# Side-chain replacements in an antibody Fv against a DUF4326 domain-containing protein

The starting design is an antibody Fv that rests both its chains on a DUF4326 domain-containing protein.

Target: MTAVVNKHTHIKTPNDTYIGRGGKWGNPFVIGKDGDRNEVVRKYRCMITANDKLLADIHELKGRNLVCFCAPKLCHGDILKELADRS

Starting design: VH: QVQLVQSGAEVKKPGASVKVSCKASGYSFDWQFFHWVRQAPGQGLEWMGRIHDDIGETKYAPRLQDRVTMTRDTSTSTVYMELSSLRSEDTAVYYCARDDYESEESDGPLLYWGQGTTVTVSS VL: DVVMTQSPLSLPVTLGQPASISCKSSQSLQLFPNYHMLNWFQQRPGQSPRRLIYKASNLDSGVPDRFSGSGSGTDFTLKISRVEAEDVGVYYCMQSNYEGDTFGQGTRLEIK

A model of the two together, with the target as the first chain:
């Protein structure tokens, strides 16, 4: 039920959670500066799995629409969905 | 480039409310947070909260959360901060500021700032 | 709440001399090695604040290279290698974690 959705194509619902930069769940790594897309997503996984505070809150994402501007391309939202669905 | 233009100065009585506006121009909405920061005379900067320009998600400083409300109007590229139950201690310059996480040359919070709005609370 | 503590609060400096401002946080601001949620701002007299540095050490466009930022974890430093008259103002550090921002008290830099 947790979904990664693109802001530009997604119709807004009350079940939406912003996961972009500047927010709690944002990806601080920048494609080009911090690696290619795969490297950036791998760095995000390393960061979030080492952050006990964020992991304690991951259940908040379960079953929600995780709103980004990157889907359907691989992004940090895919990591968040994976972790949330396992919680 | 990006300009943040705030509404004019306000004089208020204790117990009243104030609503300050911040209009963004020179860019399209880029999924950025707008922040409000205030500065009492002779004092430092105090972060009040933030609002996402498109989704409208907010986060408020705990000290102010019971009195502050932030809203936005996407059709006019304008964000608003309303502070209720005003006290003399709320006399300050109120700034809006915008993040820029998608710029090639800069990346991070509070890059663009408005000119400030003076709010005076006096009996 | 993350508490940000600056020192000194008042910094008189001779023109052309270096200046150094310390900022300490009550919690680590490190998100990843070489990645810190720490920013520096300058407020000249009568002006809005201006960001100088983001991610602890990245200089914003248009900021003179005599400014530099360093530090990690909880301890950060802003340096001006040669103070110029236009550098007069108040300098703030700010943490930008996901739960809200916090400014330091400010450091007032003056030419003595």

Numbering is sequential along each chain. Heavy Trp31, Phe33, His52 and Ile55 gather around target Tyr18, while heavy Tyr101 lies against target Arg21 and Gly22. Light Leu31, Phe32 and Tyr35 cover the patch around target Pro28 and Phe29. No design here has been made or tested; all structures and outcomes are computed.

## Light CDR1 and the heavy-chain loops

The first design changes light tyrosine 35, which rests on target Pro28, to leucine. The modelled interface improves, and this design becomes the template, the best so far, on which further replacements are made. Leu35 touches target Phe29 as well as Pro28, and light Lys55 gains a hydrogen bond to the Pro28 backbone. A smaller nonpolar side chain probably fits this patch more closely.

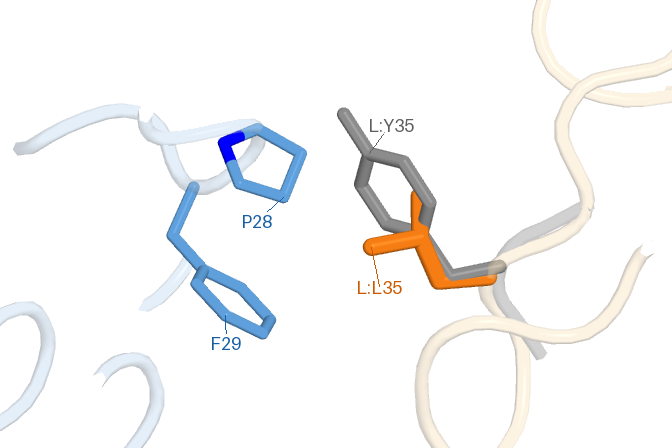
Light tyrosine 35 (gray) to leucine (orange), with target Pro28 and Phe29 (blue). Throughout, dashed lines are the polar contacts of just the one model drawn; the discussion ignores those that don't recur across predictions.

Changing heavy serine 103, which has no consistent target contact, to aspartate is predicted to be neutral, so the template stays. Asp103 hydrogen-bonds to target Arg21 through the backbone, an interaction that need not depend on an acidic side chain.

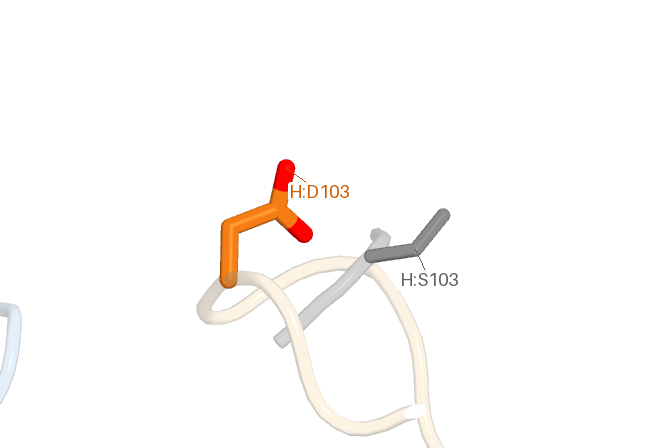
Heavy serine 103 to aspartate, with the old binder superimposed on the new pose.

The next design pairs heavy histidine 52 to tyrosine with heavy aspartate 54 to glutamate. His52 touches target Tyr18; Asp54 meets target Lys7 and forms a salt bridge with Lys12. The pair scores below the template. The Tyr18 contact and salt bridge persist, and light Phe32 gains target Cys46, but Glu54 misses Lys7, heavy Trp31 loses target Cys68, and light Leu31 loses target Met47. The added bulk may shift the fit, though neither replacement can be singled out.

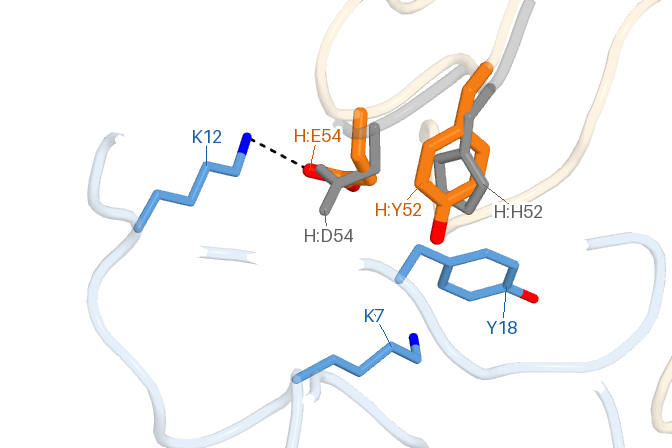
Heavy histidine 52 to tyrosine and aspartate 54 to glutamate, with target Lys7, Lys12 and Tyr18.

Heavy aspartate 30 to asparagine comes together with light leucine 35 to threonine. Asp30 forms a salt bridge with target Lys7, and Leu35 covers target Pro28 and Phe29. By the model, this design is far less likely to bind. It cannot be placed reliably on the target, so its contacts are unknown; lost charge, reduced nonpolar surface or both may be responsible.

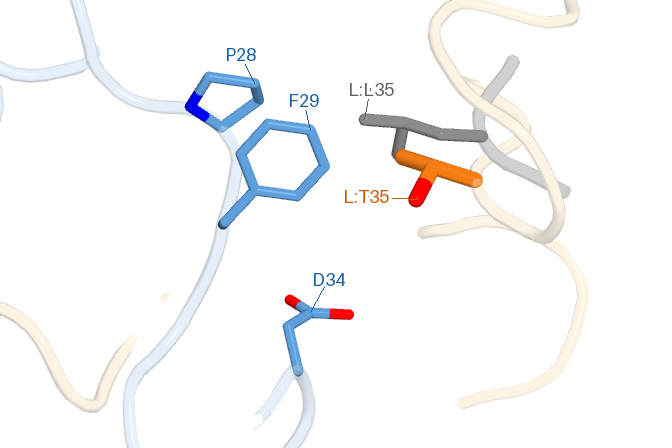
Light leucine 35 to threonine, with target Pro28, Phe29 and Asp34.

Changing heavy tyrosine 101, which lies on target Arg21 and Gly22, to phenylalanine leaves the prediction about level, and tyrosine stays. The new ring touches the same residues, suggesting that the hydroxyl adds little.

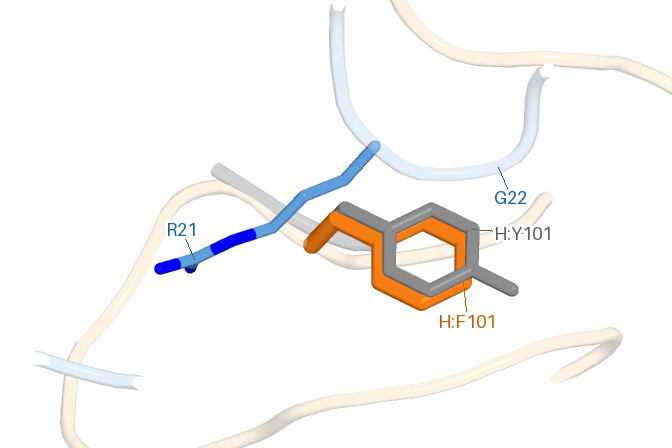
Heavy tyrosine 101 to phenylalanine, with target Arg21 and Gly22.

Another design changes heavy histidine 52, beside target Tyr18, to leucine. This is predicted to strengthen binding and enters the template. Leu52 still meets Tyr18, and heavy Arg50 gains a hydrogen bond to the target Gly22 backbone. Heavy Trp31, heavy Ile55 and light Leu31 lose target Cys68, Tyr18 and Met47, respectively. Nonpolar packing against the ring and the new hydrogen bond may outweigh those losses.

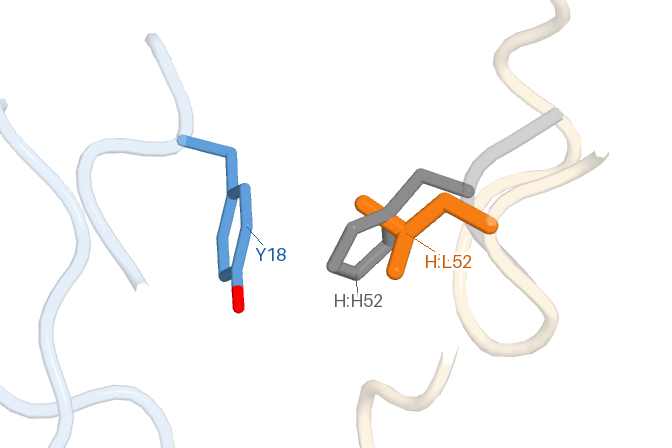
Heavy histidine 52 to leucine, with target Tyr18.

## Around target Arg21, Lys33 and Pro28

Heavy tyrosine 101 to phenylalanine recurs on this template, where Tyr101 still contacts target Arg21 and Gly22. Again it is predicted to be neutral and is not kept. The contacts survive, as expected if the ring does the work.

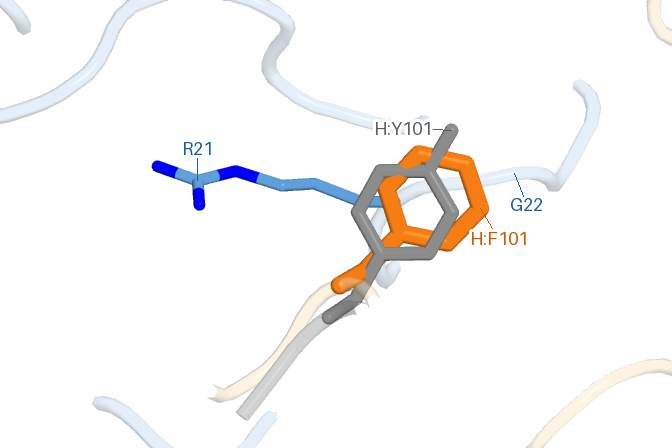
Heavy tyrosine 101 to phenylalanine, beside target Arg21 and Gly22.

In the framework, light tyrosine 54 to phenylalanine alters a residue that hydrogen-bonds to target Lys33. The design scores about level with the template, which is retained. Phe54 has no lasting target contact, so that bond appears to contribute little.

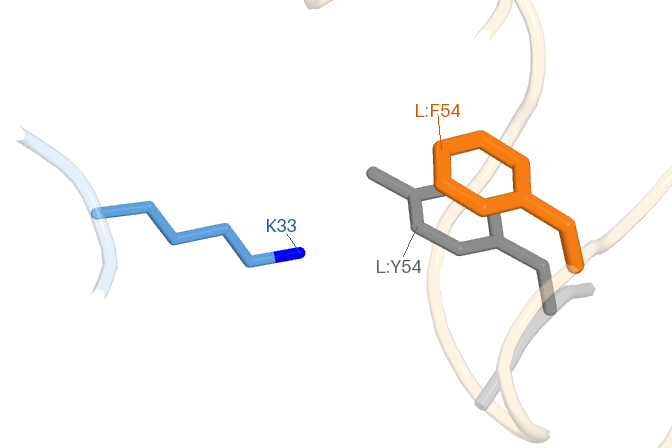
Light tyrosine 54 to phenylalanine, with target Lys33.

Heavy glutamate 104 to tryptophan replaces a residue with a salt bridge to target Arg37 and a backbone hydrogen bond to Arg21. Predicted binding is essentially unchanged, and glutamate stays. Trp104 instead makes a backbone hydrogen bond to target Lys33, suggesting that the salt bridge is dispensable.

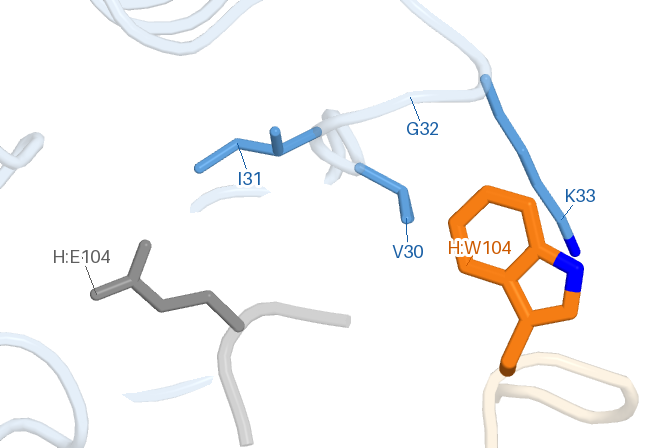
Heavy glutamate 104 to tryptophan near target Val30, Ile31, Gly32 and Lys33, with the old binder superimposed on the new pose.

When light leucine 31, which contacts target Pro28, is changed to phenylalanine, the modelled interface deteriorates. Phe31 leaves Pro28 and only grazes target Met47. The larger, rigid ring probably cannot settle where leucine does.

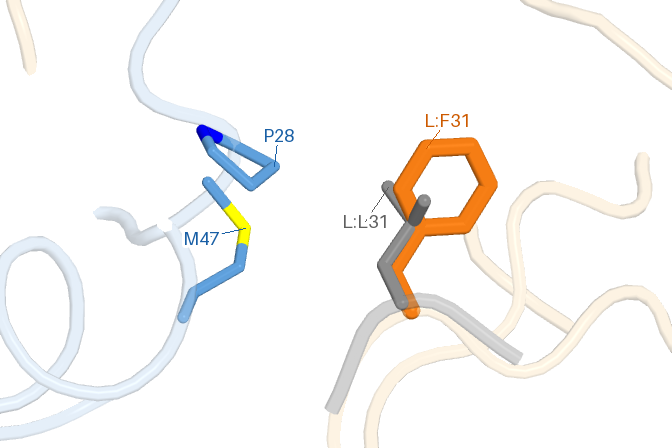
Light leucine 31 to phenylalanine, with target Pro28 and Met47.

## Heavy CDR2, heavy CDR3 and light CDR1

One design combines heavy aspartate 54 to glycine with heavy serine 103 to aspartate. Asp54 holds target Lys12 by a salt bridge and a backbone hydrogen bond, and Ser103 now has a backbone hydrogen bond to target Arg21. The combination is predicted to be beneficial and becomes the template. Gly54 only brushes Lys12, Asp103 keeps the Arg21 bond, and heavy Asp30 switches its salt bridge from target Lys7 to Lys12. Glycine may relax the loop, while aspartate may suit the nearby arginine. Asp103 alone is neutral on an earlier template, but Gly54 is never tried alone, so the credit belongs to the pair.

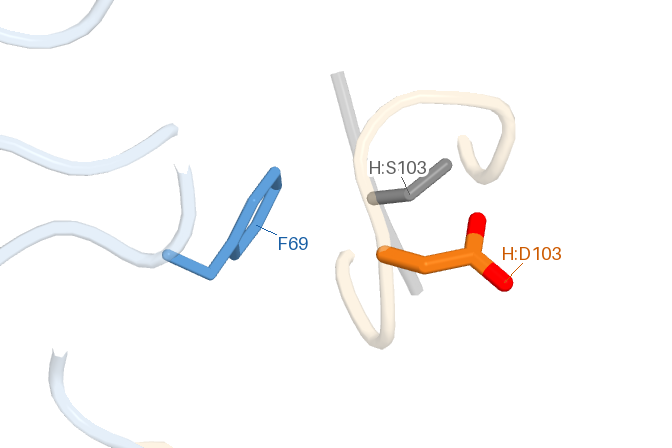
Heavy serine 103 to aspartate, with target Phe69.

Heavy tyrosine 101 to phenylalanine is next joined by light leucine 31 to tyrosine. The old residues touch target Arg21 and Gly22, and target Pro28, respectively. Binding is predicted to weaken. Phe101 preserves its contacts, whereas Tyr31 gives up Pro28 and scarcely reaches target Met47. Given the earlier single replacements, the ring at light 31 is the likelier cause.

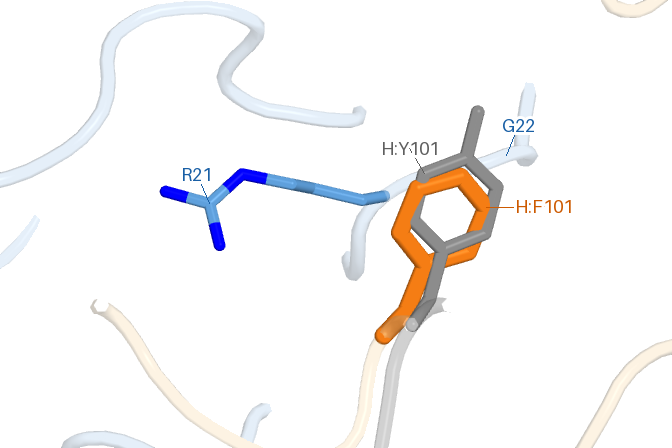
Heavy tyrosine 101 to phenylalanine, near target Arg21 and Gly22.

Heavy glutamate 104, now engaging target Arg21, Arg37 and Phe69, is changed to tyrosine. The design scores below the template. Tyr104 keeps the Arg21 bond, hydrogen-bonds to target Asn27 and His76, and lies against Asn27, Ile31, Val40 and Cys75, while heavy Asp103 picks up target Phe69. The contacts do not explain the decline: the Arg37 salt bridge disappears, but tryptophan also loses it at no apparent cost.

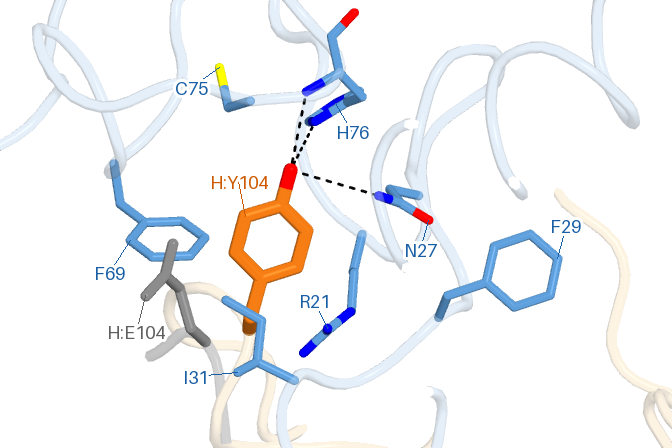
Heavy glutamate 104 to tyrosine, with target residues including Arg21, Asn27, Ile31 and His76.

Changing heavy leucine 52, which leans on target Tyr18, to threonine is predicted to be deleterious. Thr52 makes no persistent target contact and is probably too short and polar to cover the ring.

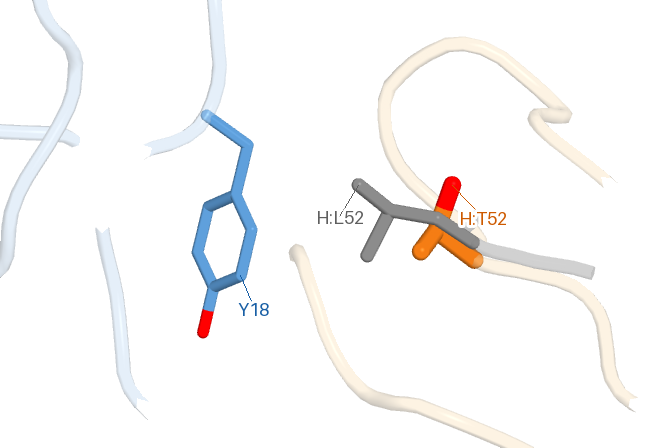
Heavy leucine 52 to threonine, with target Tyr18.

## Heavy-chain acids and light-chain packing

Heavy glutamate 105 to leucine accompanies light tyrosine 98 to glutamate. Glu105 skims target Arg21 and Val30, while Tyr98 lies on target Gly23 and Lys24. The modelled interface deteriorates sharply. Leu105 finds no stable partner, and Glu98 trades the ring's packing for a salt bridge with target Lys53. That trade may be costly, although the replacements are not separated.

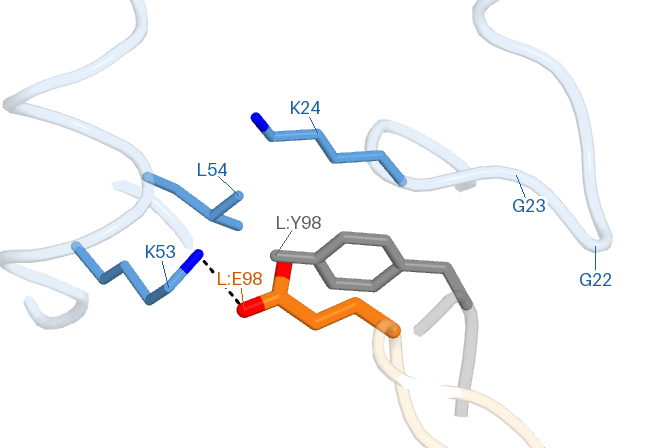
Light tyrosine 98 to glutamate, with target Gly22, Gly23, Lys24, Lys53 and Leu54.

Heavy aspartate 30 to glycine is paired with light leucine 35 to lysine. Asp30 forms a salt bridge with target Lys12, and Leu35 covers target Pro28 and Phe29. The model finds this design less likely to bind. Gly30 hardly meets Lys12; Lys35 keeps Phe29 and forms a salt bridge with target Asp34 but leaves Pro28. Light Phe32 also loses target Met47. The new charge pair apparently cannot offset the combined losses.

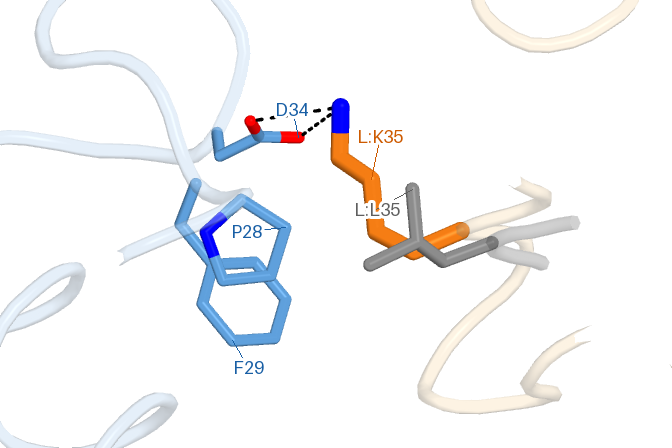
Light leucine 35 to lysine, with target Pro28, Phe29 and Asp34.

## The whole interface

The best design carries light Leu35 and heavy Leu52, Gly54 and Asp103, and scores far above the start, with a confidently predicted interface.

Final design: VH: QVQLVQSGAEVKKPGASVKVSCKASGYSFDWQFFHWVRQAPGQGLEWMGRILDGIGETKYAPRLQDRVTMTRDTSTSTVYMELSSLRSEDTAVYYCARDDYEDEESDGPLLYWGQGTTVTVSS VL: DVVMTQSPLSLPVTLGQPASISCKSSQSLQLFPNLHMLNWFQQRPGQSPRRLIYKASNLDSGVPDRFSGSGSGTDFTLKISRVEAEDVGVYYCMQSNYEGDTFGQGTRLEIK

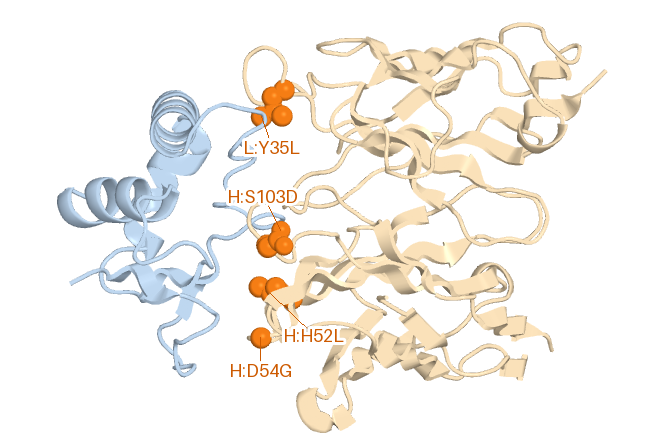
The final complex, with the target pale blue, the binder pale orange and side chains that differ from the start as orange spheres.

The predictions favor medium-sized nonpolar side chains at two target patches: leucine at heavy 52 against Tyr18, and leucines at light 31 and 35 over Pro28 and Phe29. Heavy Trp31, heavy Phe33 and light Phe32 add aromatic packing there, though they are never varied. Along target Arg21 to Lys24, either tyrosine or phenylalanine serves at heavy 101. Paired replacements more tentatively support tyrosine at light 98, an acid at heavy 30 near target Lys12, and heavy Gly54 together with Asp103.

The predictions disfavor aromatic rings at light 31, threonine at heavy 52 and tyrosine at heavy 104. Designs that exchange light-chain packing for new salt bridges also score lower, suggesting that a close nonpolar fit matters more here than added polar contacts.